Design review of a nanobody against a Bacteroides TlpA family protein

A phenylalanine on a hydrophobic helix stood at the center of this site, ringed by loop and framework side chains of the starting nanobody. The target was a TlpA family protein disulfide reductase from Bacteroides, possibly a single domain of it. All structures and outcomes here were computed, and none was measured.

Target sequence: CNSILSLYLSAFHFFVVTLLKQIPANYQNDELIMKIKEVTEKQKATAAGQKFIDFEMLTPDGKPVKLSDYVGKGKVVLVDFWASWCGPCRREMPNIVEAYAKYKGKNFEIVGVSLDQDADKWKDAIKKLNITWPQMSDLKGWQNEGAQLYAVNSIPHTMLVDADGTILARGLHGEALQAKLEEVLNK

Starting nanobody: QVQLVESGGGLVQTGDSLRLSCAASGRTDDIVFSGWFRQAPGKERELVAAIMHKVDLKYYADFAKGRFTISRDNAKNMLYLRMSSLKPEDTAVYYCAALVFGVNPGRGFLSLYWGQGTQVTVSS

The predicted pose of the binder on its target:
Amino acid sequence: CNSILSLYLSAFHFFVVTLLKQIPANYQNDELIMKIKEVTEKQKATAAGQKFIDFEMLTPDGKPVKLSDYVGKGKVVLVDFWASWCGPCRREMPNIVEAYAKYKGKNFEIVGVSLDQDADKWKDAIKKLNITWPQMSDLKGWQNEGAQLYAVNSIPHTMLVDADGTILARGLHGEALQAKLEEVLNK
Amino acid sequence: QVQLVESGGGLVQTGDSLRLSCAASGRTDDIVFSGWFRQAPGKERELVAAIMHKVDLKYYADFAKGRFTISRDNAKNMLYLRMSSLKPEDTAVYYCAALVFGVNPGRGFLSLYWGQGTQVTVSS
Repeated sequence: CNSILSLYLSAFHFFVVTLLKQIPANYQNDELIMKIKEVTEKQKATAAGQKFIDFEMLTPDGKPVKLSDYVGKGKVVLVDFWASWCGPCRREMPNIVEAYAKYKGKNFEIVGVSLDQDADKWKDAIKKLNITWPQMSDLKGWQNEGAQLYAVNSIPHTMLVDADGTILARGLHGEALQAKLEEVLNK
Repeated sequence: QVQLVESGGGLVQTGDSLRLSCAASGRTDDIVFSGWFRQAPGKERELVAAIMHKVDLKYYADFAKGRFTISRDNAKNMLYLRMSSLKPEDTAVYYCAALVFGVNPGRGFLSLYWGQGTQVTVSS
């Protein structure tokens, strides 16, 4: 049985991976075509089944931190792309807080990657939303290096990564997120 | 946002021809690829034919080559699939699909849209 997400990924792959290779040579450097290729390669490189790709940002206290400080270190990690200005992110946050309380003692960690541009609003939101897990940002908004690397084009967006750094799933929210965490963590 | 509505399916006999239509509405100027997929019961959805809009490049699956023709009418925002020499193996729900490339300030993104499908049944 194919899920809507599975059908989307299969057709997306075929349209953009297969058909882009057939474009005539005189269009290969077209600005739009090159941008489509860039997004396609990022999505391919960061799809479920692939190893995570590392990046470095700053903690709320301004200290350097890498994604690999948490991911690929023997824990299942949920990477949460969000921002204080994002209404839907704030609405989903109680679900994530609940998941953290339920699973943090079961070889599980969450890492927040913020698309904030204002450090004070970011820190205030961390307190107001009861976020108690590690956080990082480069304060570049949509130019966030992690979001760019992983082709994150809307938030909230999550990425679930296995203990060895293999990406298990992307884009899980609400009940689907809870169900996947139960599957992976309550074996 | 793009909406796709298929039409033209039905019951036909082996050897018959049939033309499927897909009407696109909404932000249709942002469509970069469009095409037809089909899904028989219990099978995965598979590509039949596709067009890249910028270069009018056409692609056909092996089973469709020589029998099916994809075309566009840009003025009417219509995508067509003319199917000839139909076989019972062509029985499926046929879906129109469009891949839209949107550009927000500072980023690009790709979105895939589907129609609800139209049934084609080919009797022996």

Residues are numbered sequentially along each chain, without an antibody numbering scheme. The central phenylalanine, target Phe15, was contacted by binder Phe33 in CDR1, Phe37 in the framework, Ala50 in CDR2, and Ala97, Leu99 and Leu112 in CDR3. CDR2 also covered target Gln22, Ile23 and Tyr27 and formed a salt bridge with Asp30. CDR3 crossed a second target helix at Ile36 and Val39 and reached the loop residues Trp142 and Asn153. Each design was made from the best one so far, the current lead, and compared with it.

1. Binder Arg107 to Val, in CDR3, ranked better than the start. The arginine had rested against target Trp142 and Asn153 and hydrogen-bonded to the Asn153 backbone. Valine gave up that bond but kept both neighbors and added target Ala151 and Val152, while binder Pro105 gained contact with target Trp142. A compact nonpolar side chain probably suited this largely hydrophobic patch better than a long, charged one. The design became the current lead.

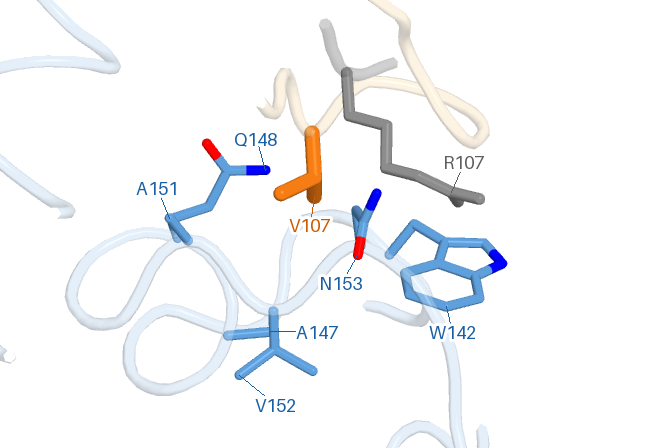
Arg107 to Val beside target Trp142, Ala151, Val152 and Asn153, with the old side chain gray, the new one orange and target residues blue. These views use one predicted model apiece and draw its polar contacts as dashes; the discussion ignores those that don't recur across predictions.

2. Binder Phe101 to Trp and Leu112 to Pro, both in CDR3, were predicted to be tolerated, ranking about level with the current lead. Tryptophan met the same target residues as phenylalanine: Leu32, Lys35, Ile36 and Val39. Proline retained target Phe12 but lost leucine's contacts with Ala11 and Phe15. Contacts elsewhere shifted both ways, with binder Phe33 gaining target Val16 and binder Leu47 losing target Phe14, among others. Gains and losses may have canceled, and neither mutation was kept.

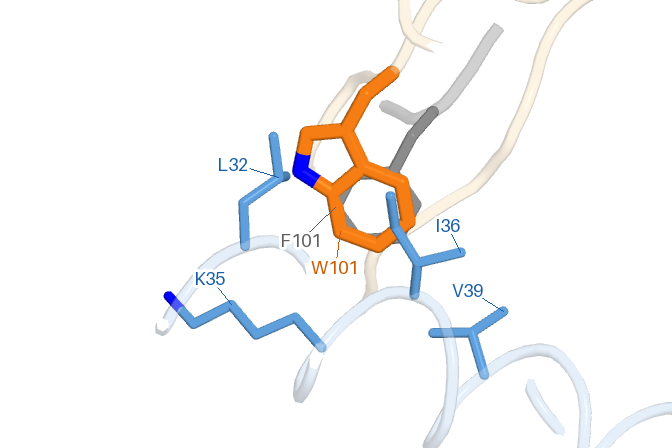
Phe101 to Trp, with target Leu32, Lys35, Ile36 and Val39.

3. Binder Phe33 to Val and Gly35 to Val in CDR1, with Ala97 to Val in CDR3, ranked far worse. In the current lead all three positions faced target Phe15, although Gly35 only grazed it, and Phe33 also covered target Leu19 and Leu20. The mutant could not be placed reliably on the target, so its contacts were unknown. Removing a ring while adding branched side chains at two small positions may have spoiled the fit around target Phe15. The design was dropped.

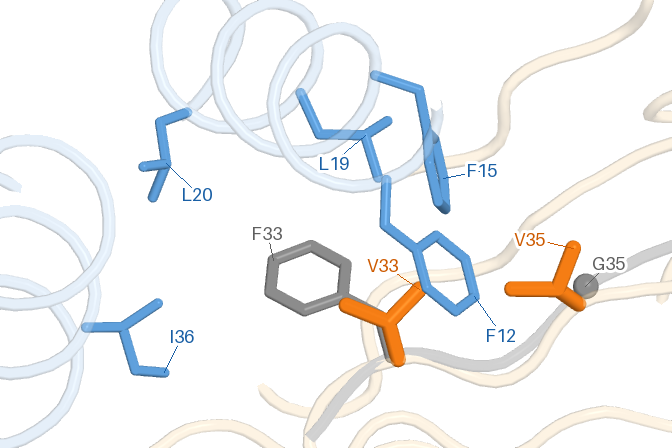
Phe33 to Val and Gly35 to Val, with target Phe15, Leu19 and Leu20.

4. Binder Ser111 to Gly, in CDR3, was computed to be about neutral. Serine had made no consistent target contact, and glycine only brushed target Phe12. Binder Leu47 again lost target Phe14. The serine side chain appeared to contribute little, and the current lead stood.

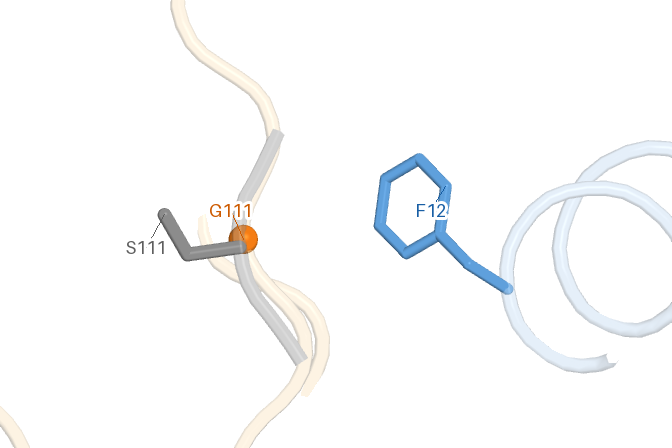
Ser111 to Gly, with target Phe12.

5. With binder Lys54 to Arg in CDR2 and Asn104 to Leu in CDR3, the nanobody was predicted to bind worse. Arginine preserved the salt bridge to target Asp30 and added Leu32. Leucine lay against target Trp142 and Asn153, where asparagine had scarcely reached Asn153. However, the backbone hydrogen bond from binder Leu110 to target Gln43 disappeared. That loss may have outweighed the added packing, though neither mutation was tested alone. Both were discarded.

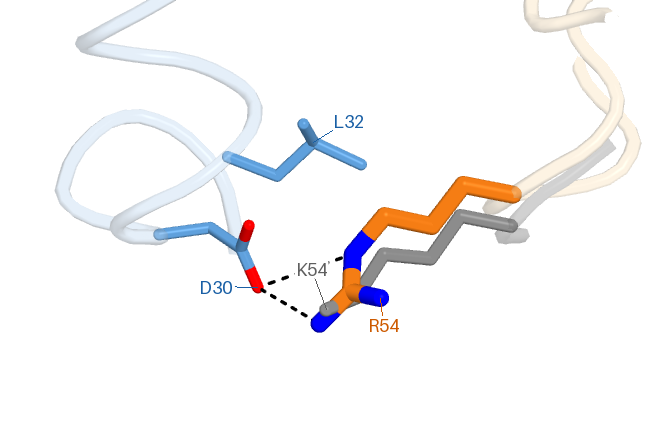
Lys54 to Arg, with target Asp30 and Leu32.

6. Binder Phe33 to Val in CDR1, combined with Ala98 to Phe and Phe109 to Ser in CDR3, was inferior by the score. Valine touched target Phe12 and Phe15 but no longer reached Leu19 or Leu20, although binder Met52 picked up the latter. Position 98 had no stable target contact before or after. Serine hydrogen-bonded to target Asn153 but surrendered the ring's contact with Gln43, and binder Leu110 lost its backbone bond to that glutamine. The removal of two interface rings was a plausible cause, and the current lead was retained.

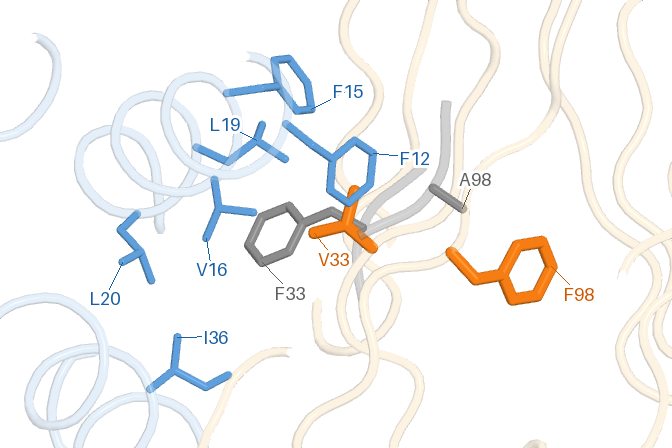
Phe33 to Val and Ala98 to Phe, with target Phe12, Phe15, Leu19 and Leu20.

7. Binder Phe109 to Tyr, alone, was predicted to be tolerated, with essentially no change in rank. Phenylalanine had contacted target Gln43 and Asn153, whereas tyrosine contacted only Asn153. These polar neighbors seemed to accommodate the added hydroxyl without rewarding it. The design did not replace the current lead.

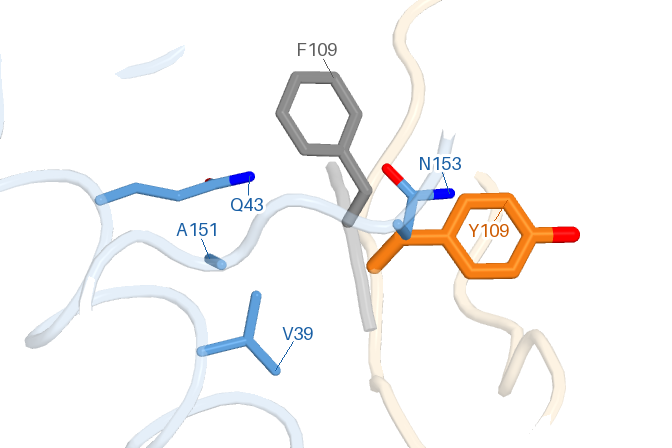
Phe109 to Tyr, with target Val39, Gln43, Ala151 and Asn153.

8. Binder Phe33 to His in CDR1 and Gly108 to Pro in CDR3 were together predicted to be severely damaging. Histidine kept target Phe15 and Leu19 but lost Leu20. Glycine had skimmed target Val39 and Ala151, while proline sat against Trp142 and Asn153. Coverage of the second helix also thinned, as binder Val32 traded target Ile36 for Leu32 and binder Phe101 left target Ile36 and Val39. A polar ring in hydrophobic surroundings, a proline constraining CDR3, or both could have been responsible. Neither mutation went forward.

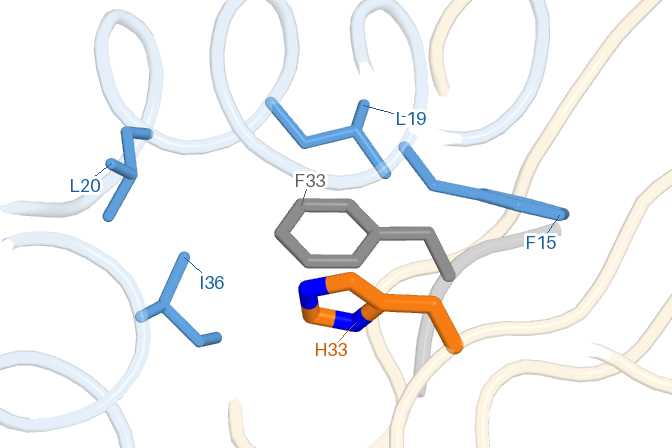
Phe33 to His, with target Phe15, Leu19, Leu20 and Ile36.

9. Binder Met52 to Ile, in CDR2, was computed to be favorable. Methionine had contacted target Ile23 and Ile33. Isoleucine held on to Ile23 and exchanged Ile33 for Leu19, on the target's central helix. Its branched, less flexible side chain may have fitted that hydrophobic surface more snugly. Ile52 joined Val107 in the current lead.

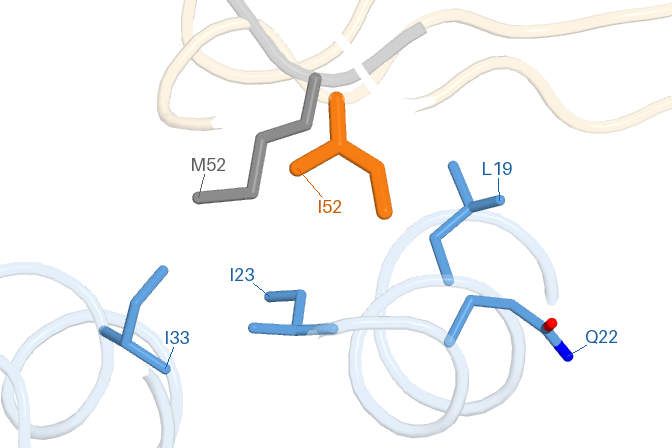
Met52 to Ile, with target Leu19, Gln22, Ile23 and Ile33.

10. Binder Ala98 to Ser, Pro105 to Lys and Phe109 to Thr, all in CDR3, ranked worse. Position 98 still made no lasting target contact, and lysine kept proline's contact with target Trp142 but lost Asn153. Threonine added target Ala151 and a hydrogen bond to Asn153, whose backbone also bonded to binder Asn104. Meanwhile, binder Gly106 lost its backbone hydrogen bond to target Gln148. The new polar contacts apparently did not compensate, perhaps because the proline had helped to shape the loop. All three mutations were set aside.

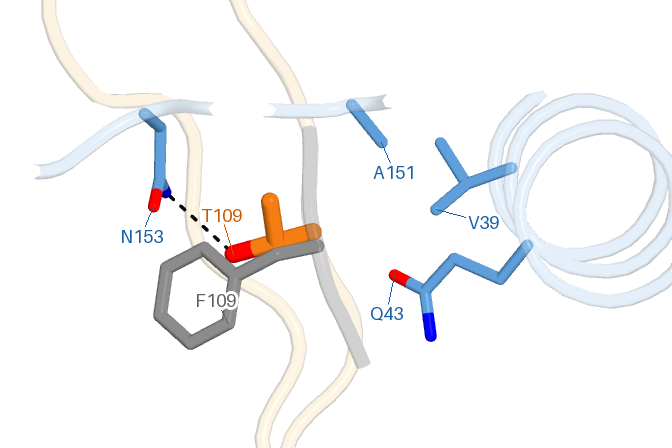
Phe109 to Thr, with target Val39, Gln43, Ala151 and Asn153.

11. Binder Gly35 to Lys in CDR1, with Pro105 to Lys and Val107 to Ile in CDR3, was far inferior by the score. The lysine at 35 pressed on target Phe15, which glycine had hardly touched, and binder Phe33 and Phe37 both lost that ring. Isoleucine added target Trp142 and Ala147 to valine's contacts. As in the previous design, binder position 105 lost target Asn153 and binder Gly106 lost its bond to target Gln148. A long, charged side chain disrupting the aromatic cluster was a likely contributor, though it was not isolated. The current lead stayed in place.

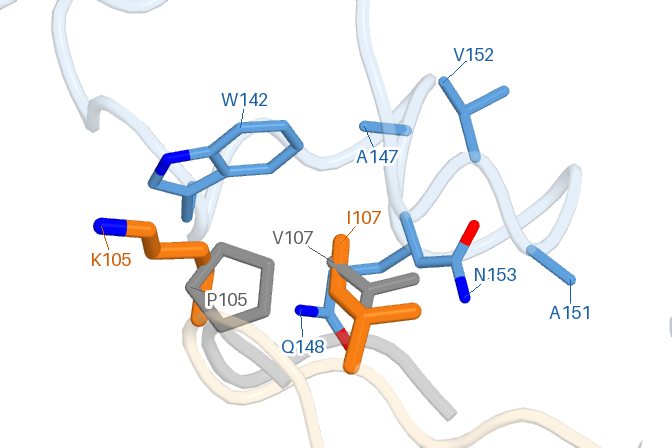
Val107 to Ile and Pro105 to Lys, with target Trp142, Ala147, Gln148 and Asn153.

12. Binder Leu99 to Val and Leu112 to Met, both in CDR3, were predicted to be advantageous. Valine retained leucine's contacts with target Phe12, Phe15 and Val16. Methionine likewise retained target Tyr8, Phe12 and Phe15, and added a backbone hydrogen bond to Tyr8. Elsewhere, binder Phe33, Lys54 and Leu57 gained target Ile36, Ile33 and Pro24, respectively. Pairing a smaller side chain with a more flexible one may have let the nanobody settle more closely, but the credit could not be divided. Both mutations entered the current lead.

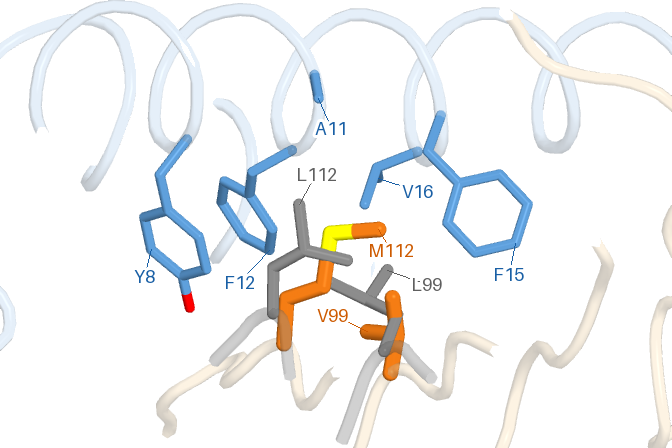
Leu112 to Met and Leu99 to Val, with target Tyr8, Phe12, Phe15 and Val16.

13. Binder Lys58 to Ala in CDR2, with Phe101 to Leu and Phe109 to Tyr in CDR3, was superior by the score. Neither residue at 58 engaged the target consistently. Leucine kept only target Lys35, giving up Leu32, Ile36 and Val39, and tyrosine matched phenylalanine's contacts with target Gln43, Ala151 and Asn153. Binder Val32 and Lys54 picked up target Leu32, while binder Leu57 moved from target Pro24 to Gln22. These contacts did not readily explain the gain, and Tyr109 alone had been neutral in an earlier background. All three mutations were carried forward.

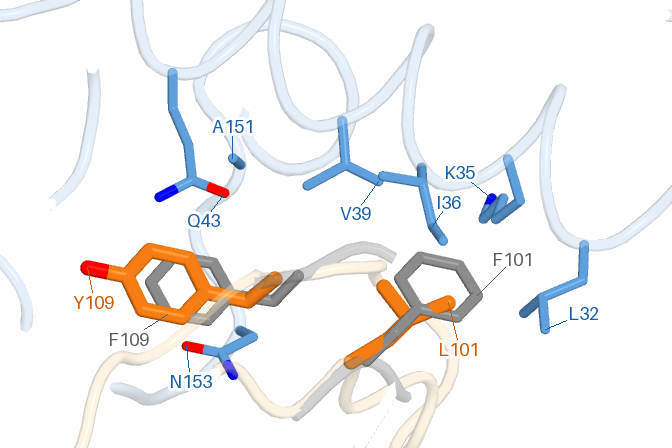
Phe109 to Tyr and Phe101 to Leu, with target Leu32, Lys35, Gln43 and Asn153.

14. Binder Ser34 to Pro in CDR1, Tyr59 to Phe in CDR2 and Leu110 to Arg in CDR3 were computed to be strongly unfavorable as a set. Serine had lightly touched target Phe15, and tyrosine had covered Thr18, Leu19 and Gln22. Leucine had nestled among target Phe12, Ile36, Val39 and Thr40, with its backbone bonded to Gln43. No trustworthy model of the mutant complex emerged. A charge in that mostly nonpolar pocket or a proline distorting CDR1 might have been the cause, and the design was dropped.

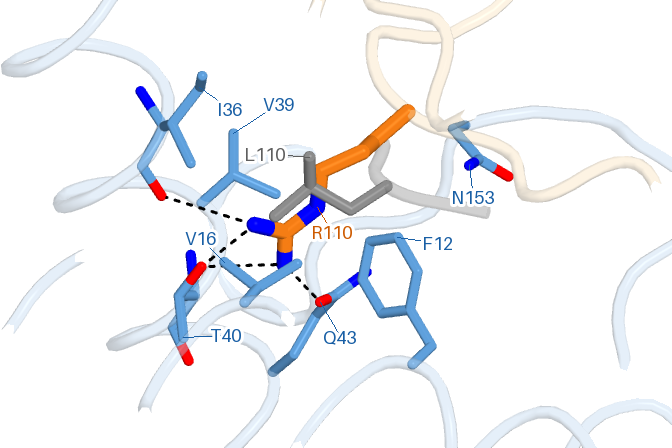
Leu110 to Arg, with target Phe12, Ile36, Val39, Thr40 and Gln43.

15. With binder Tyr59 to Asp in CDR2, plus Tyr109 to Trp and Leu110 to Phe in CDR3, the nanobody was predicted to bind far worse. Aspartate lost target Thr18 and put a charge beside Leu19. Tryptophan kept target Asn153 but lost Gln43 and Ala151. Phenylalanine occupied leucine's pocket and touched target Gln43 without the backbone hydrogen bond. Binder Phe33, Leu47 and Ile52 also lost target Leu20, Phe14 and Gln22, respectively, suggesting that the added bulk or charge had unsettled the wider interface. None of these mutations was kept.

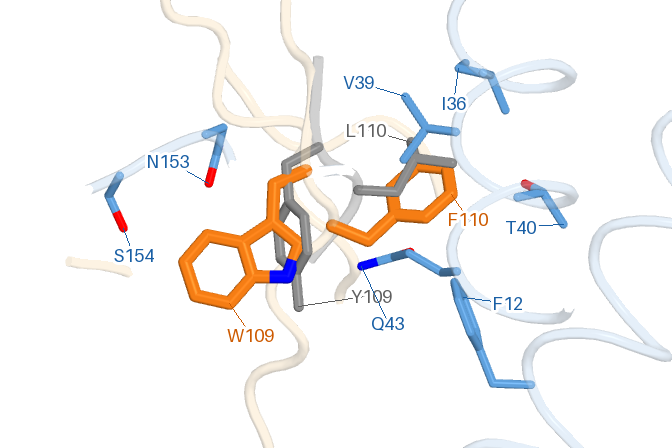
Leu110 to Phe and Tyr109 to Trp, with target Phe12, Ile36, Gln43 and Asn153.

Design 13 was the best overall. It ranked far better than the start, and its interface was predicted with confidence. It carried Met52 to Ile, Lys58 to Ala, Leu99 to Val, Phe101 to Leu, Arg107 to Val, Phe109 to Tyr and Leu112 to Met.

Final nanobody: QVQLVESGGGLVQTGDSLRLSCAASGRTDDIVFSGWFRQAPGKERELVAAIIHKVDLAYYADFAKGRFTISRDNAKNMLYLRMSSLKPEDTAVYYCAAVVLGVNPGVGYLSMYWGQGTQVTVSS

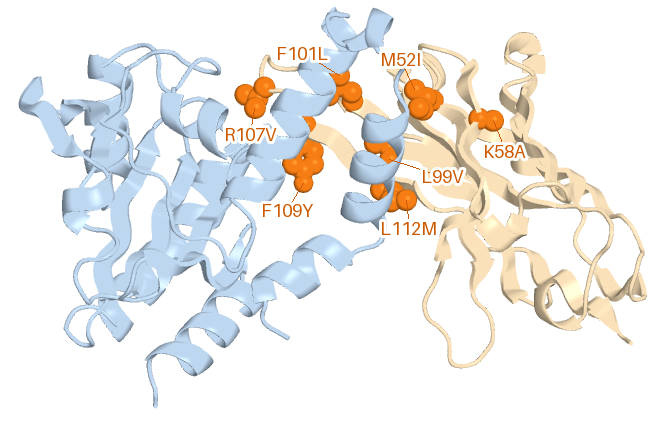
The whole final complex, with the target pale blue, the binder pale orange and side chains that differ from the start as orange spheres.

The predictions favored a close hydrophobic fit around target Phe12, Phe15 and Leu19. On the binder, that meant aromatic rings at 33, 37 and 59, glycine at 35, and moderately sized nonpolar side chains such as Ile52, Val99 and Met112. At one edge, binder Lys54 kept its salt bridge to target Asp30. At the other, valine was preferred to arginine at binder 107, against target Ala151 and Val152. Only Ile52 and Val107 were shown to be favorable individually. Binder 109 accepted phenylalanine or tyrosine, and 101 accommodated hydrophobic side chains of several sizes.

The predictions also favored keeping binder Leu110 in its pocket with its backbone bond to target Gln43, along with the bond from binder Gly106 to target Gln148. Designs that lost either bond ranked worse, even when they gained other contacts. The mutations to avoid, all inferred from combined changes, were a smaller or polar residue at binder 33, bulk at 35, charge at 59 or 110, a larger ring at 109 or any ring at 110, a small polar residue at 109, proline at 34 or 108, and lysine in place of Pro105.